Q: The target is a STAS/SEC14 domain-containing protein from Actinomycetes: MLTTDAIAGTNIVTAAYSGSIGTEEMEHLRSTVQQVIDREGSVRLLTEFGDIEPGRIEPKAWIEDLRMTGILGDIEKMAVVAGAAWLQKWTELAGGLIPGEVETFDAGQRDEARDWLRS

The starting design is a 69-residue minibinder: GKSVYERLAEAVRRNPAEARRIVIEAGRNGSDEELMQILEFFRDNPEAVFYLGPASFFSFAFYAFLRSQ

Computed backbone of the complex, before any changes:
């Protein structure tokens, strides 16, 4: 399941990933992010990664996720909330590829991530 | 001509910046077939995520990599 929410009065979009992920859910996330970018000029992302089953993600959902590379330049800040093993690998990749700021947070730190995105 | 898969496979060995460019261009303008070939490449070569970085990454390639570890 992929749950998307846009925080009213901000340019923040939240995405929470767990289990199997469908094409319509990914299309909704991409559309929501694009609408915020169109309105505000940029987006801040809170991405929360639970237990995902990559083999249970529809091929078209993967395609929609890959199309998000077209908006990397519009990401002002990205907070990644995930378990320690995921964060260890993310930290190895974190750096200069997203032009905005990127920070990682442990699974229990969702409120801290949200506070950081507002700053 | 060469498929996007073959182009990535050649570029990753030789020029990681070219590999990143291929992925970014496909995200902007690529067909579903081209994007599927990129997904197949990362499935077959999960370590490439480290060298290409999160350009194609917005959750997917990094997840595939984490799962493969």
């Amino acid at each position: 399941m992929l749950t998307t929410d846009a925080i009213a009065g901000t340019n923040i979009v939240t995405a929470a990933y767990s289990g199997s992920i469908g094409t319509e859910e990914m299309e909704h996330l991409r559309s929501t992010v694009q609408q915020v970018i169109d309105r505000e000029g940029s987006v801040r992302l809170l991405t929360e990664f639970g237990d995902i089953e990559p083999g249970r993600i529809e091929p078209k959902a993967w395609i929609e996720d890959l199309r998000m590379t077209g908006i990397l330049g519009d990401i002002e800040k990205m907070a990644v909330v995930a378990g320690a093993a995921w964060l260890q690998k993310w930290t190895e990749l974190a750096g200069g590829l997203i032009p905005g700021e990127v920070e990682t947070f442990d699974a229990g730190q969702r409120d801290e991530a949200r506070d950081w995105l507002r700053s | 001509g060469k498929s996007v898969y073959e182009r990535l496979a050649e570029a990753v060995r030789r020029n990681p910046a070219e590999a990143r460019r291929i992925v970014i261009e496909a995200g902007r303008n690529g067909s579903d077939e081209e994007l599927m070939q990129i997904l197949e490449f990362f499935r077959d070569n999960p370590e490439a995520v480290f060298y290409l970085g999160p350009a194609s990454f917005f959750s997917f390639a990094f997840y595939a990599f984490l799962r493969s570890q």

How does it sit?

A: Binder helix 3 lies against target Trp62, Ile63, Leu66 and Arg67. Helix 4 meets target Leu93, while helix 5 reaches target Asp65 and several hydrophobic side chains. All structures and binding changes here are computed predictions, not measurements.

Q: What about serine in place of Asp32 and alanine in place of Leu35? Both touch target Ile63; the aspartate pairs with target Arg67, and the leucine meets target Leu66 and Arg67.

A: This candidate is inferior by the score, with no reliable pose. Losing charge and hydrophobic bulk together probably undermines helix 3's contact.

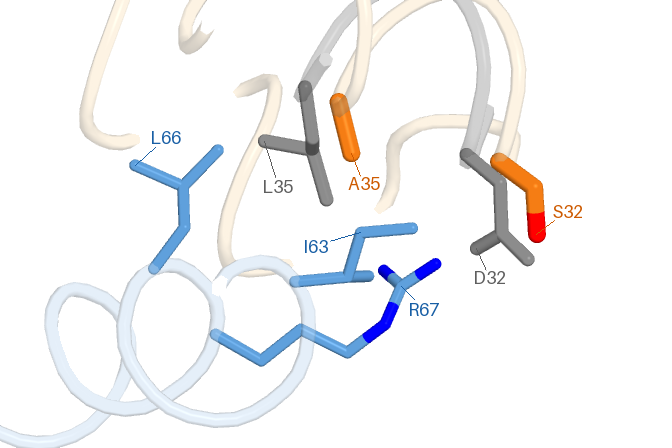
Serine in place of Asp32 and alanine in place of Leu35, with old side chains gray, new ones orange, and target Ile63, Leu66 and Arg67 blue. In every panel, a dashed line is a polar contact in that particular model; a bond that most other predictions lack is treated as absent in the text.

Q: And tyrosine in place of Phe50 with leucine in place of Phe62? Both rings touch target Leu93, the latter also Trp90.

A: The score is essentially level, so the start remains the incumbent. In a shifted pose, the tyrosine hydrogen-bonds to target Glu92's backbone, while the leucine only grazes target Trp62. Gain and loss may cancel.

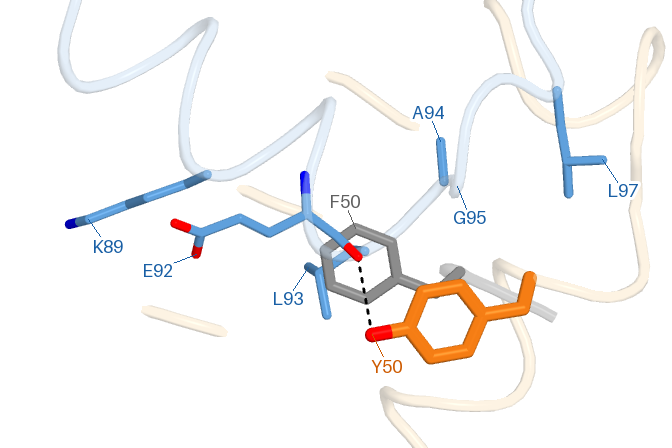
Tyrosine in place of Phe50, with target Glu92, Leu93 and Ala94.

Q: Take phenylalanine in place of Ile24, lysine in place of Gly30 and histidine in place of Phe57. The originals respectively brush target Thr69, make a backbone hydrogen bond to Arg67 and rest against Trp90.

A: By the score, that is inferior. Its placement is uncertain, so contacts cannot identify a cause.

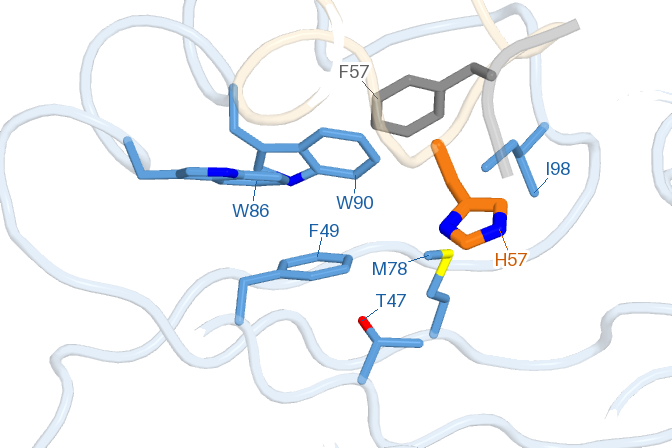
Histidine in place of Phe57, overlaid on the earlier pose, with target Trp86 and Trp90.

Q: What of leucine in place of Arg20, phenylalanine in place of Ser56 and threonine in place of Phe60? Arg20 grazes target Leu97, Ser56 has no steady partner, and Phe60 touches target Asp65, hydrogen-bonding through its backbone.

A: It scores as inferior, without a dependable pose. Redistributing bulk around the start of helix 5 may spoil the fit.

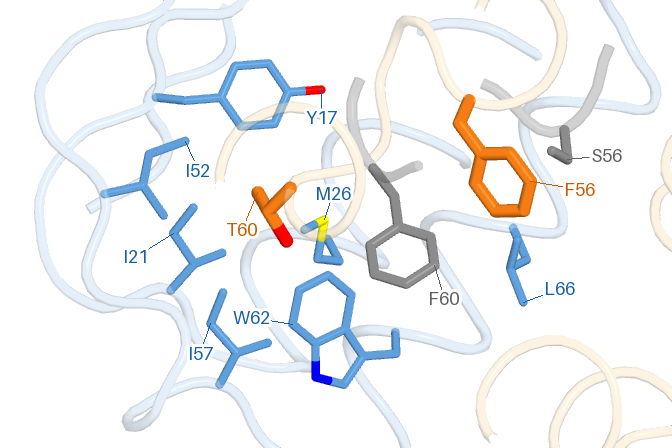
Threonine in place of Phe60 and phenylalanine in place of Ser56, with target Tyr17 and Trp62.

Q: Consider tryptophan in place of Ser31, tyrosine in place of Phe60 and isoleucine in place of Phe62. The serine skims target Arg67; the rings meet target Asp65, Trp90 and Leu93.

A: The candidate is inferior by the score, and no trustworthy pose explains why.

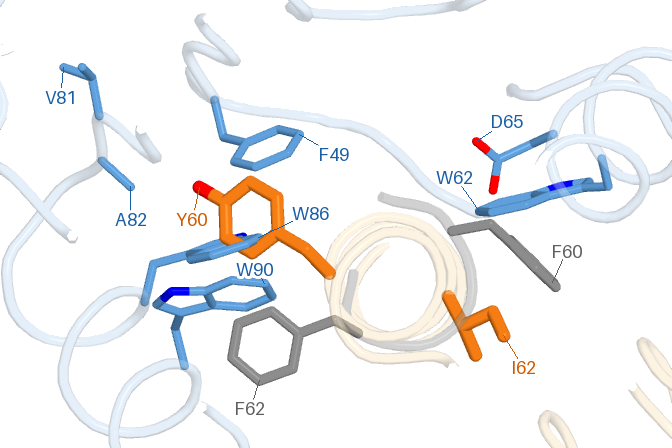
Tyrosine in place of Phe60 and isoleucine in place of Phe62, overlaid on the earlier pose, with target Asp65 and Trp90.

Q: How about threonine in place of Gly30, aspartate in place of Ser31 and leucine in place of Phe65? The first two adjoin target Arg67; Phe65 has no lasting contact.

A: The score rates it inferior, and its position is unresolved. The loop may need glycine's flexibility.

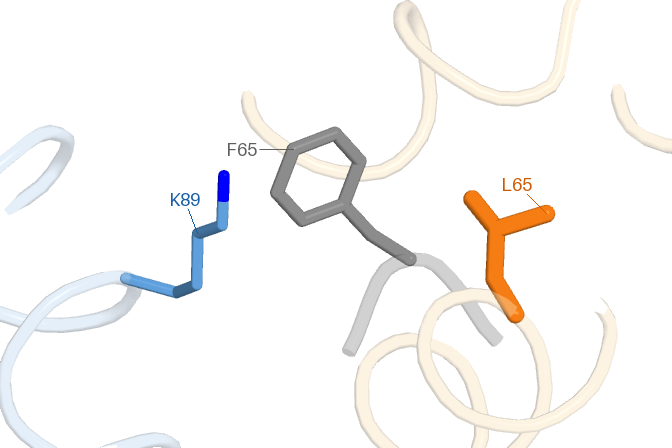
Leucine in place of Phe65, with target Lys89.

Q: And tyrosine in place of Arg20, lysine in place of Gly27 and glutamate in place of Ser31? The originals lightly touch target Leu97, Leu66, Arg67 and Thr69 between them.

A: Inferior by the score, with no credible pose. A long side chain at binder position 27 could crowd the target helix.

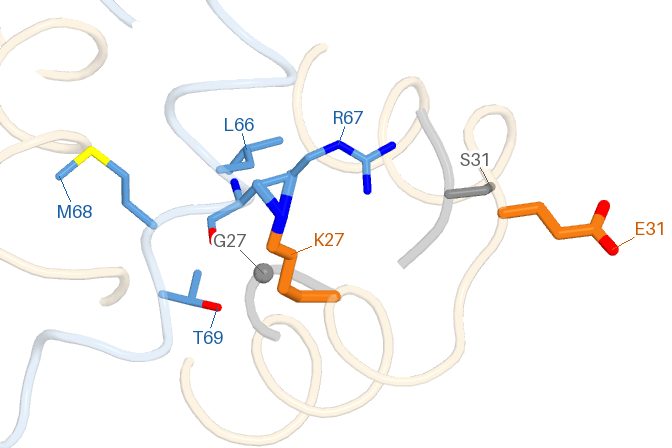
Lysine in place of Gly27 and glutamate in place of Ser31, with target Leu66, Arg67 and Thr69.

Q: What about leucine in place of both Phe50 and Phe58? Phe50 meets target Leu93; Phe58 sits against target Leu45, Met68, Ile75 and Met78.

A: This is superior by the score and becomes the incumbent. Binder Leu50 keeps its partner, but the pose shifts. Leu58 now meets target Tyr17, Ile57, Trp62 and Asp65, and binder Phe57 takes over target Leu45. Binder Ser56 and the backbones of Phe57 and Leu58 hydrogen-bond to target Asp65. Smaller hydrophobic side chains may permit this reseating, though neither edit is isolated.

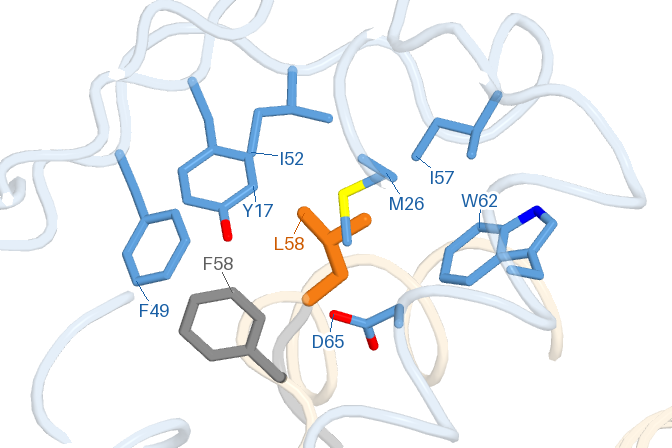
Leucine in place of Phe58, the old binder overlaid on the new pose, with target Tyr17, Ile57, Trp62 and Asp65.

Q: Take glutamate in place of Met36, proline in place of Ala55 and arginine in place of Phe62. The originals touch target Ile63, Leu72 and Trp62, respectively.

A: That comes out inferior by the score. The glutamate and arginine keep those partners, while the proline meets target Leu66. The contacts offer no clear explanation.

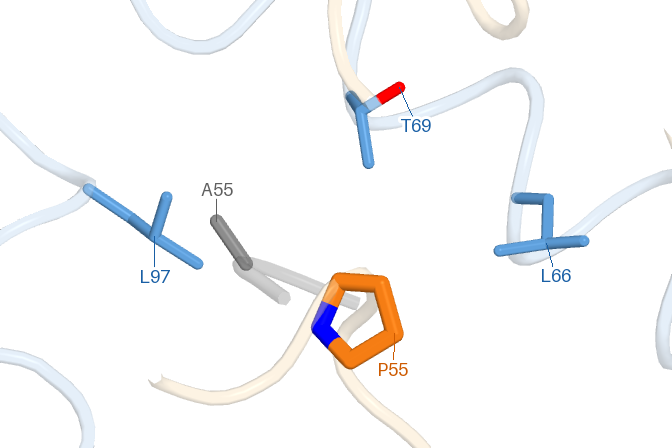
Proline in place of Ala55, the old binder overlaid on the new pose, with target Leu66, Thr69 and Leu97.

Q: And aspartate in place of Asn15, which has no steady partner, with valine in place of Gly53, which brushes target Leu97?

A: The pair scores as inferior. Their own contacts are unchanged, but binder Phe57 loses its hydrogen bond to target Asp65. That may outweigh a new one between binder Arg28 and target Gly70.

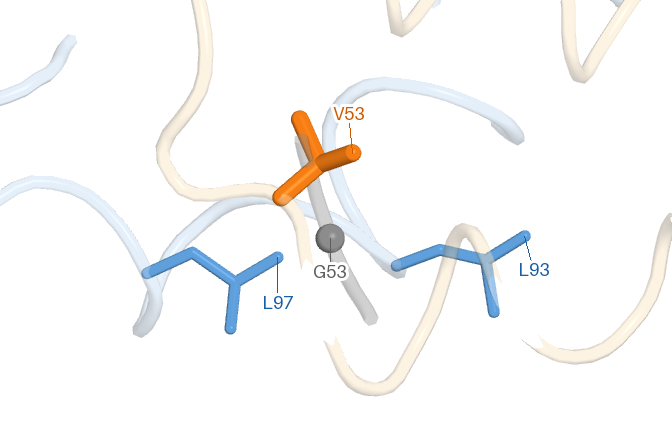
Valine in place of Gly53, with target Leu93 and Leu97.

Q: What of aspartate in place of Ser31, valine in place of Ile38 and tyrosine in place of Phe57? Ser31 skims target Arg67, Ile38 meets target Leu66, and Phe57 nestles among target residues including Leu45, Met68 and Met78.

A: By the score it is inferior, and its pose is doubtful. Burying a hydroxyl in that hydrophobic pocket could be costly.

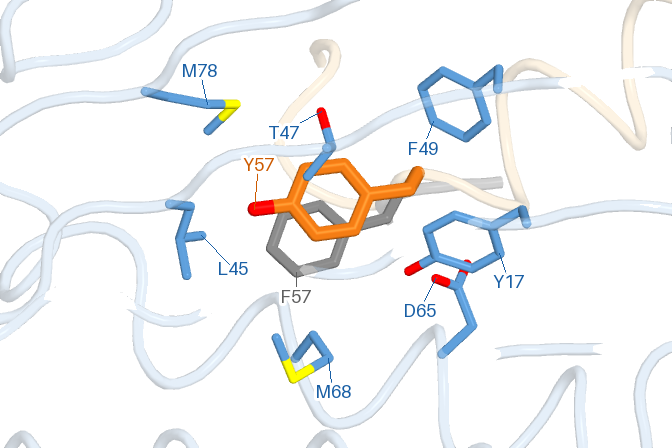
Tyrosine in place of Phe57, with target Leu45, Met68 and Met78.

Q: Suppose aspartate in place of Asn15 and valine in place of Gly53 come with proline in place of Ala55, which touches target Leu72?

A: That is superior by the score, and all three edits carry forward. The pose shifts: binder Pro55 reaches target Met78 and Val80, Val53 grazes target Leu66, and binder Pro54 picks up target Leu72. Since the other two edits lose without it, proline makes the difference here, perhaps by stiffening the loop against the target's strands. Its earlier appearance in an inferior candidate suggests that it depends on context.

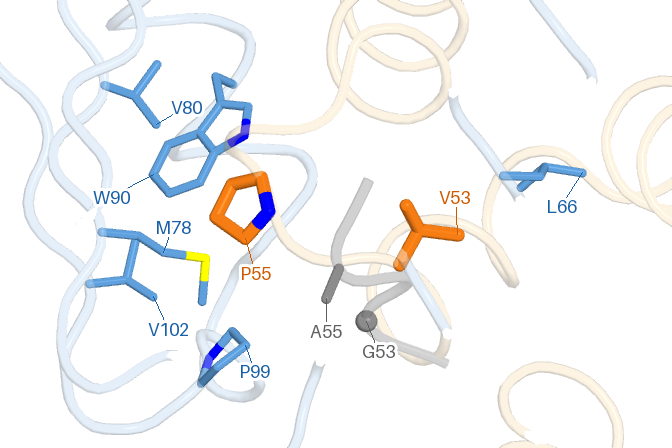
Proline in place of Ala55 and valine in place of Gly53, the old binder overlaid on the new pose, with target Leu66, Met78 and Val80.

Q: Consider threonine in place of Ser31, glutamate in place of Met36 and leucine in place of Phe42. Met36 rests on target Ile63; the others brush target Arg67 and Leu66.

A: It is far inferior by the score. The threonine and glutamate keep their contacts, but the leucine has no steady one, and binder Pro54 and Pro55 leave target Met78. The loop may be less well seated.

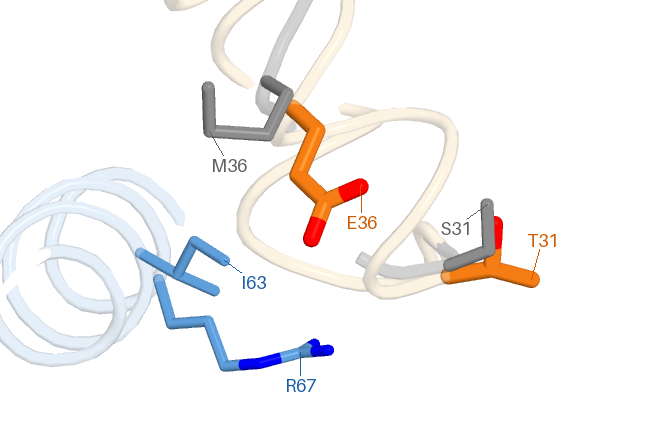
Glutamate in place of Met36 and threonine in place of Ser31, with target Ile63 and Arg67.

Q: And arginine in place of Pro16, which lacks a steady partner, with threonine in place of Ser31, beside target Arg67?

A: The score marks it inferior. Neither position changes contacts, yet binder Pro55 loses target Val80, suggesting an indirect effect.

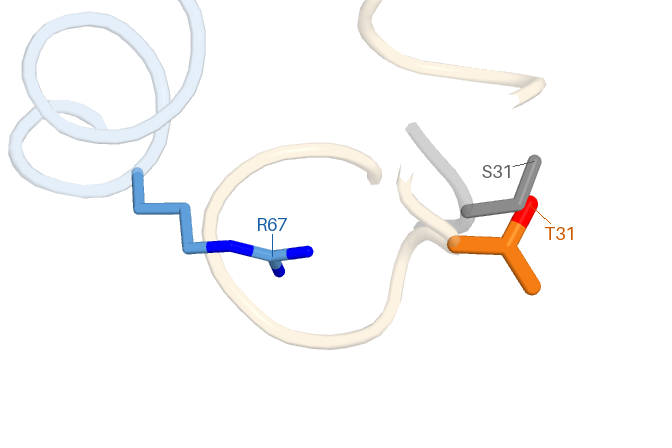
Threonine in place of Ser31, with target Arg67.

Q: How about asparagine in place of Gly27, tyrosine in place of Leu35 and leucine in place of Phe65? The first two face target Leu66 and Arg67; Phe65 grazes target Trp86.

A: Far inferior by the score, with no convincing pose. Extra bulk against the target helix probably does not fit.

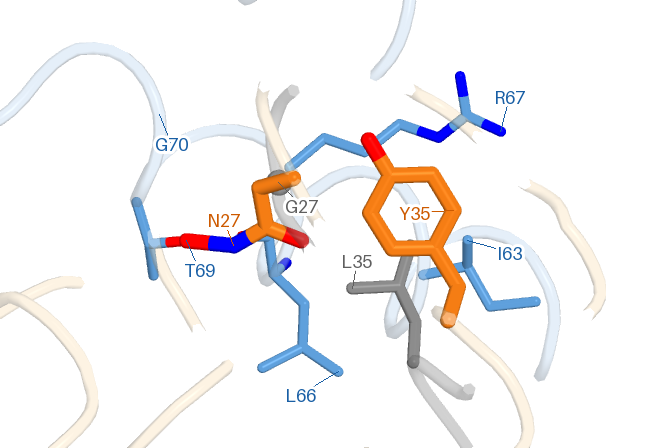
Tyrosine in place of Leu35 and asparagine in place of Gly27, with target Ile63, Leu66 and Arg67.

Q: Take glutamate in place of Met36, valine in place of Ile38 and arginine in place of Phe62. Met36 meets target Ile63, Ile38 target Leu66, and Phe62 target Pro54 and Trp62.

A: Superior by the score, it becomes the incumbent. The new residues retain target Ile63, Leu66 and Trp62. Binder Leu58 gains target Met26, which may help. Each edit also appears in an inferior candidate, so none earns individual credit.

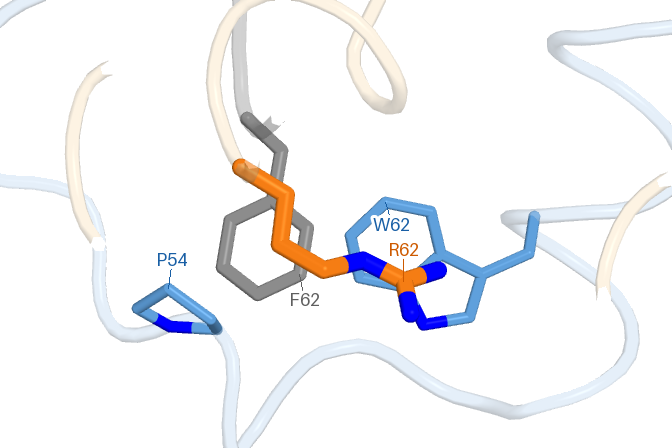
Arginine in place of Phe62, with target Pro54 and Trp62.

Q: What about proline in place of Leu50, alanine in place of Arg62 and leucine in place of Ala64? The originals touch target Leu93, Trp62 and Trp86.

A: This scores as inferior. The first two keep their partners, while the leucine meets target Lys89. Binder Pro55 loses target Met78, and Leu58 loses target Met26. Proline may distort helix 4 and the following loop.

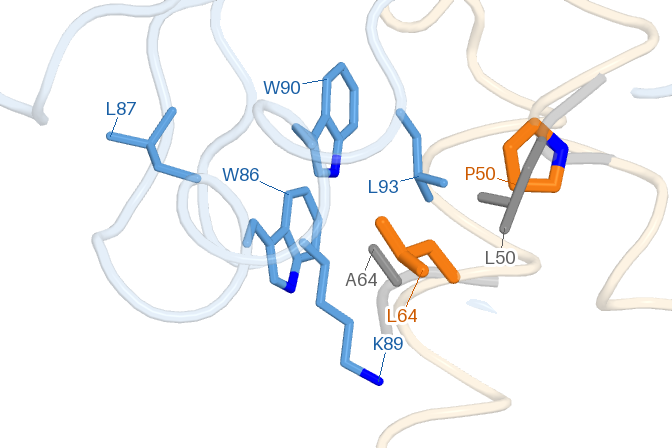
Leucine in place of Ala64 and proline in place of Leu50, with target Trp86, Lys89 and Leu93.

Q: And glutamine in place of Arg28 with isoleucine in place of Ser56? The arginine hydrogen-bonds to target Gly70's backbone; the serine lies against target Thr47 and Met78.

A: By the score, that is far inferior. Glutamine touches target Gly70 without the hydrogen bond, isoleucine keeps only target Met78, and binder Pro55 loses target Val102. Both the missing bond and loop crowding could contribute.

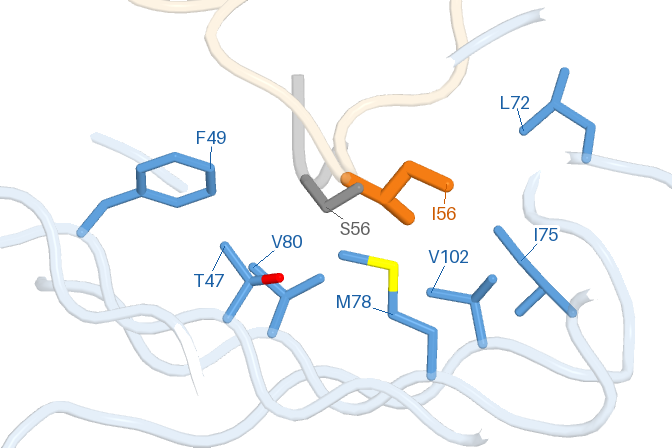
Isoleucine in place of Ser56, with target Thr47, Met78 and Val102.

Q: Consider valine in place of Asp32, lysine in place of Pro55 and glycine in place of Ala64. Asp32 forms salt bridges with target Lys60 and Arg67, Pro55 covers target Met78, Val80 and Val102, and Ala64 meets target Trp86.

A: The candidate is far inferior by the score and cannot be placed reliably. Removing salt bridges, putting charge on a hydrophobic patch and loosening a helix are all plausible costs.

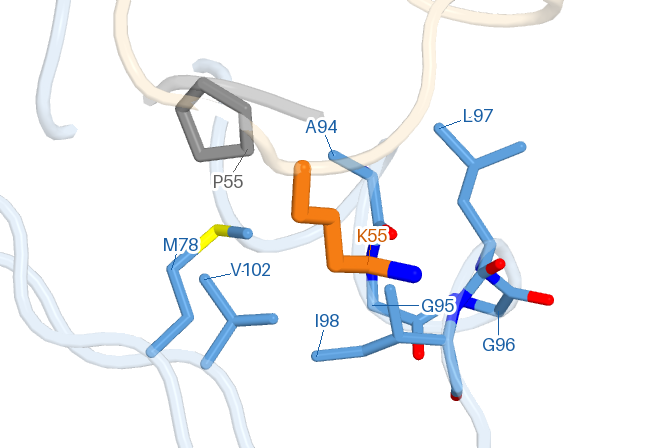
Lysine in place of Pro55, overlaid on the earlier pose, with target Met78 and Val102.

Q: Which design is best overall?

A: The incumbent, far superior to the start by the score and with a confidently predicted interface: GKSVYERLAEAVRRDPAEARRIVIEAGRNGSDEELEQVLEFFRDNPEAVLYLVPPSFLSFARYAFLRSQ

It carries Asp15, Glu36, Val38, Leu50, Val53, Pro55, Leu58 and Arg62.

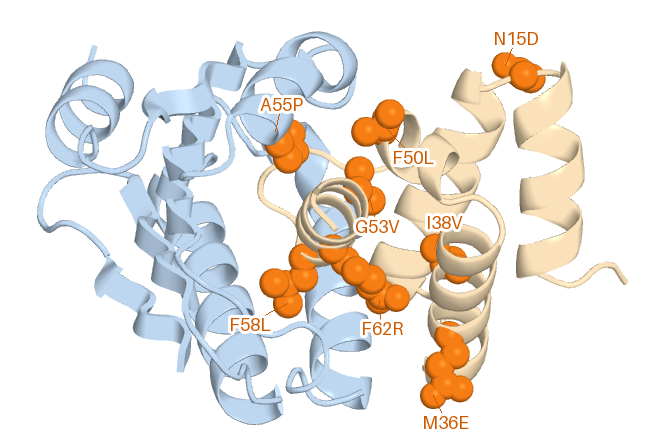
The final complex, target pale blue and binder pale orange, with side chains that differ from the start as orange spheres.

Q: What does this target want from a binder?

A: The predictions favor a closely fitted, mostly hydrophobic loop leading into helix 5. Binder Pro55 covers target Met78, Val80 and Val102, with small Ser56 alongside. Binder Phe57 meets target Met68 and Leu72, and Leu58 sits among target Tyr17, Met26, Ile57 and Trp62, its backbone hydrogen-bonding to target Asp65.

They also favor aliphatic side chains at binder positions 35, 38 and 39 against target Leu66, an acid at 32 for target Lys60 and Arg67, and arginine at 28 for target Gly70's backbone.

They disfavor enlarging binder Gly27, Gly30, Ser31 or Ser56, resizing Leu35, and adding polarity at 55 or 57. These warnings come from combined edits, so each remains an inference.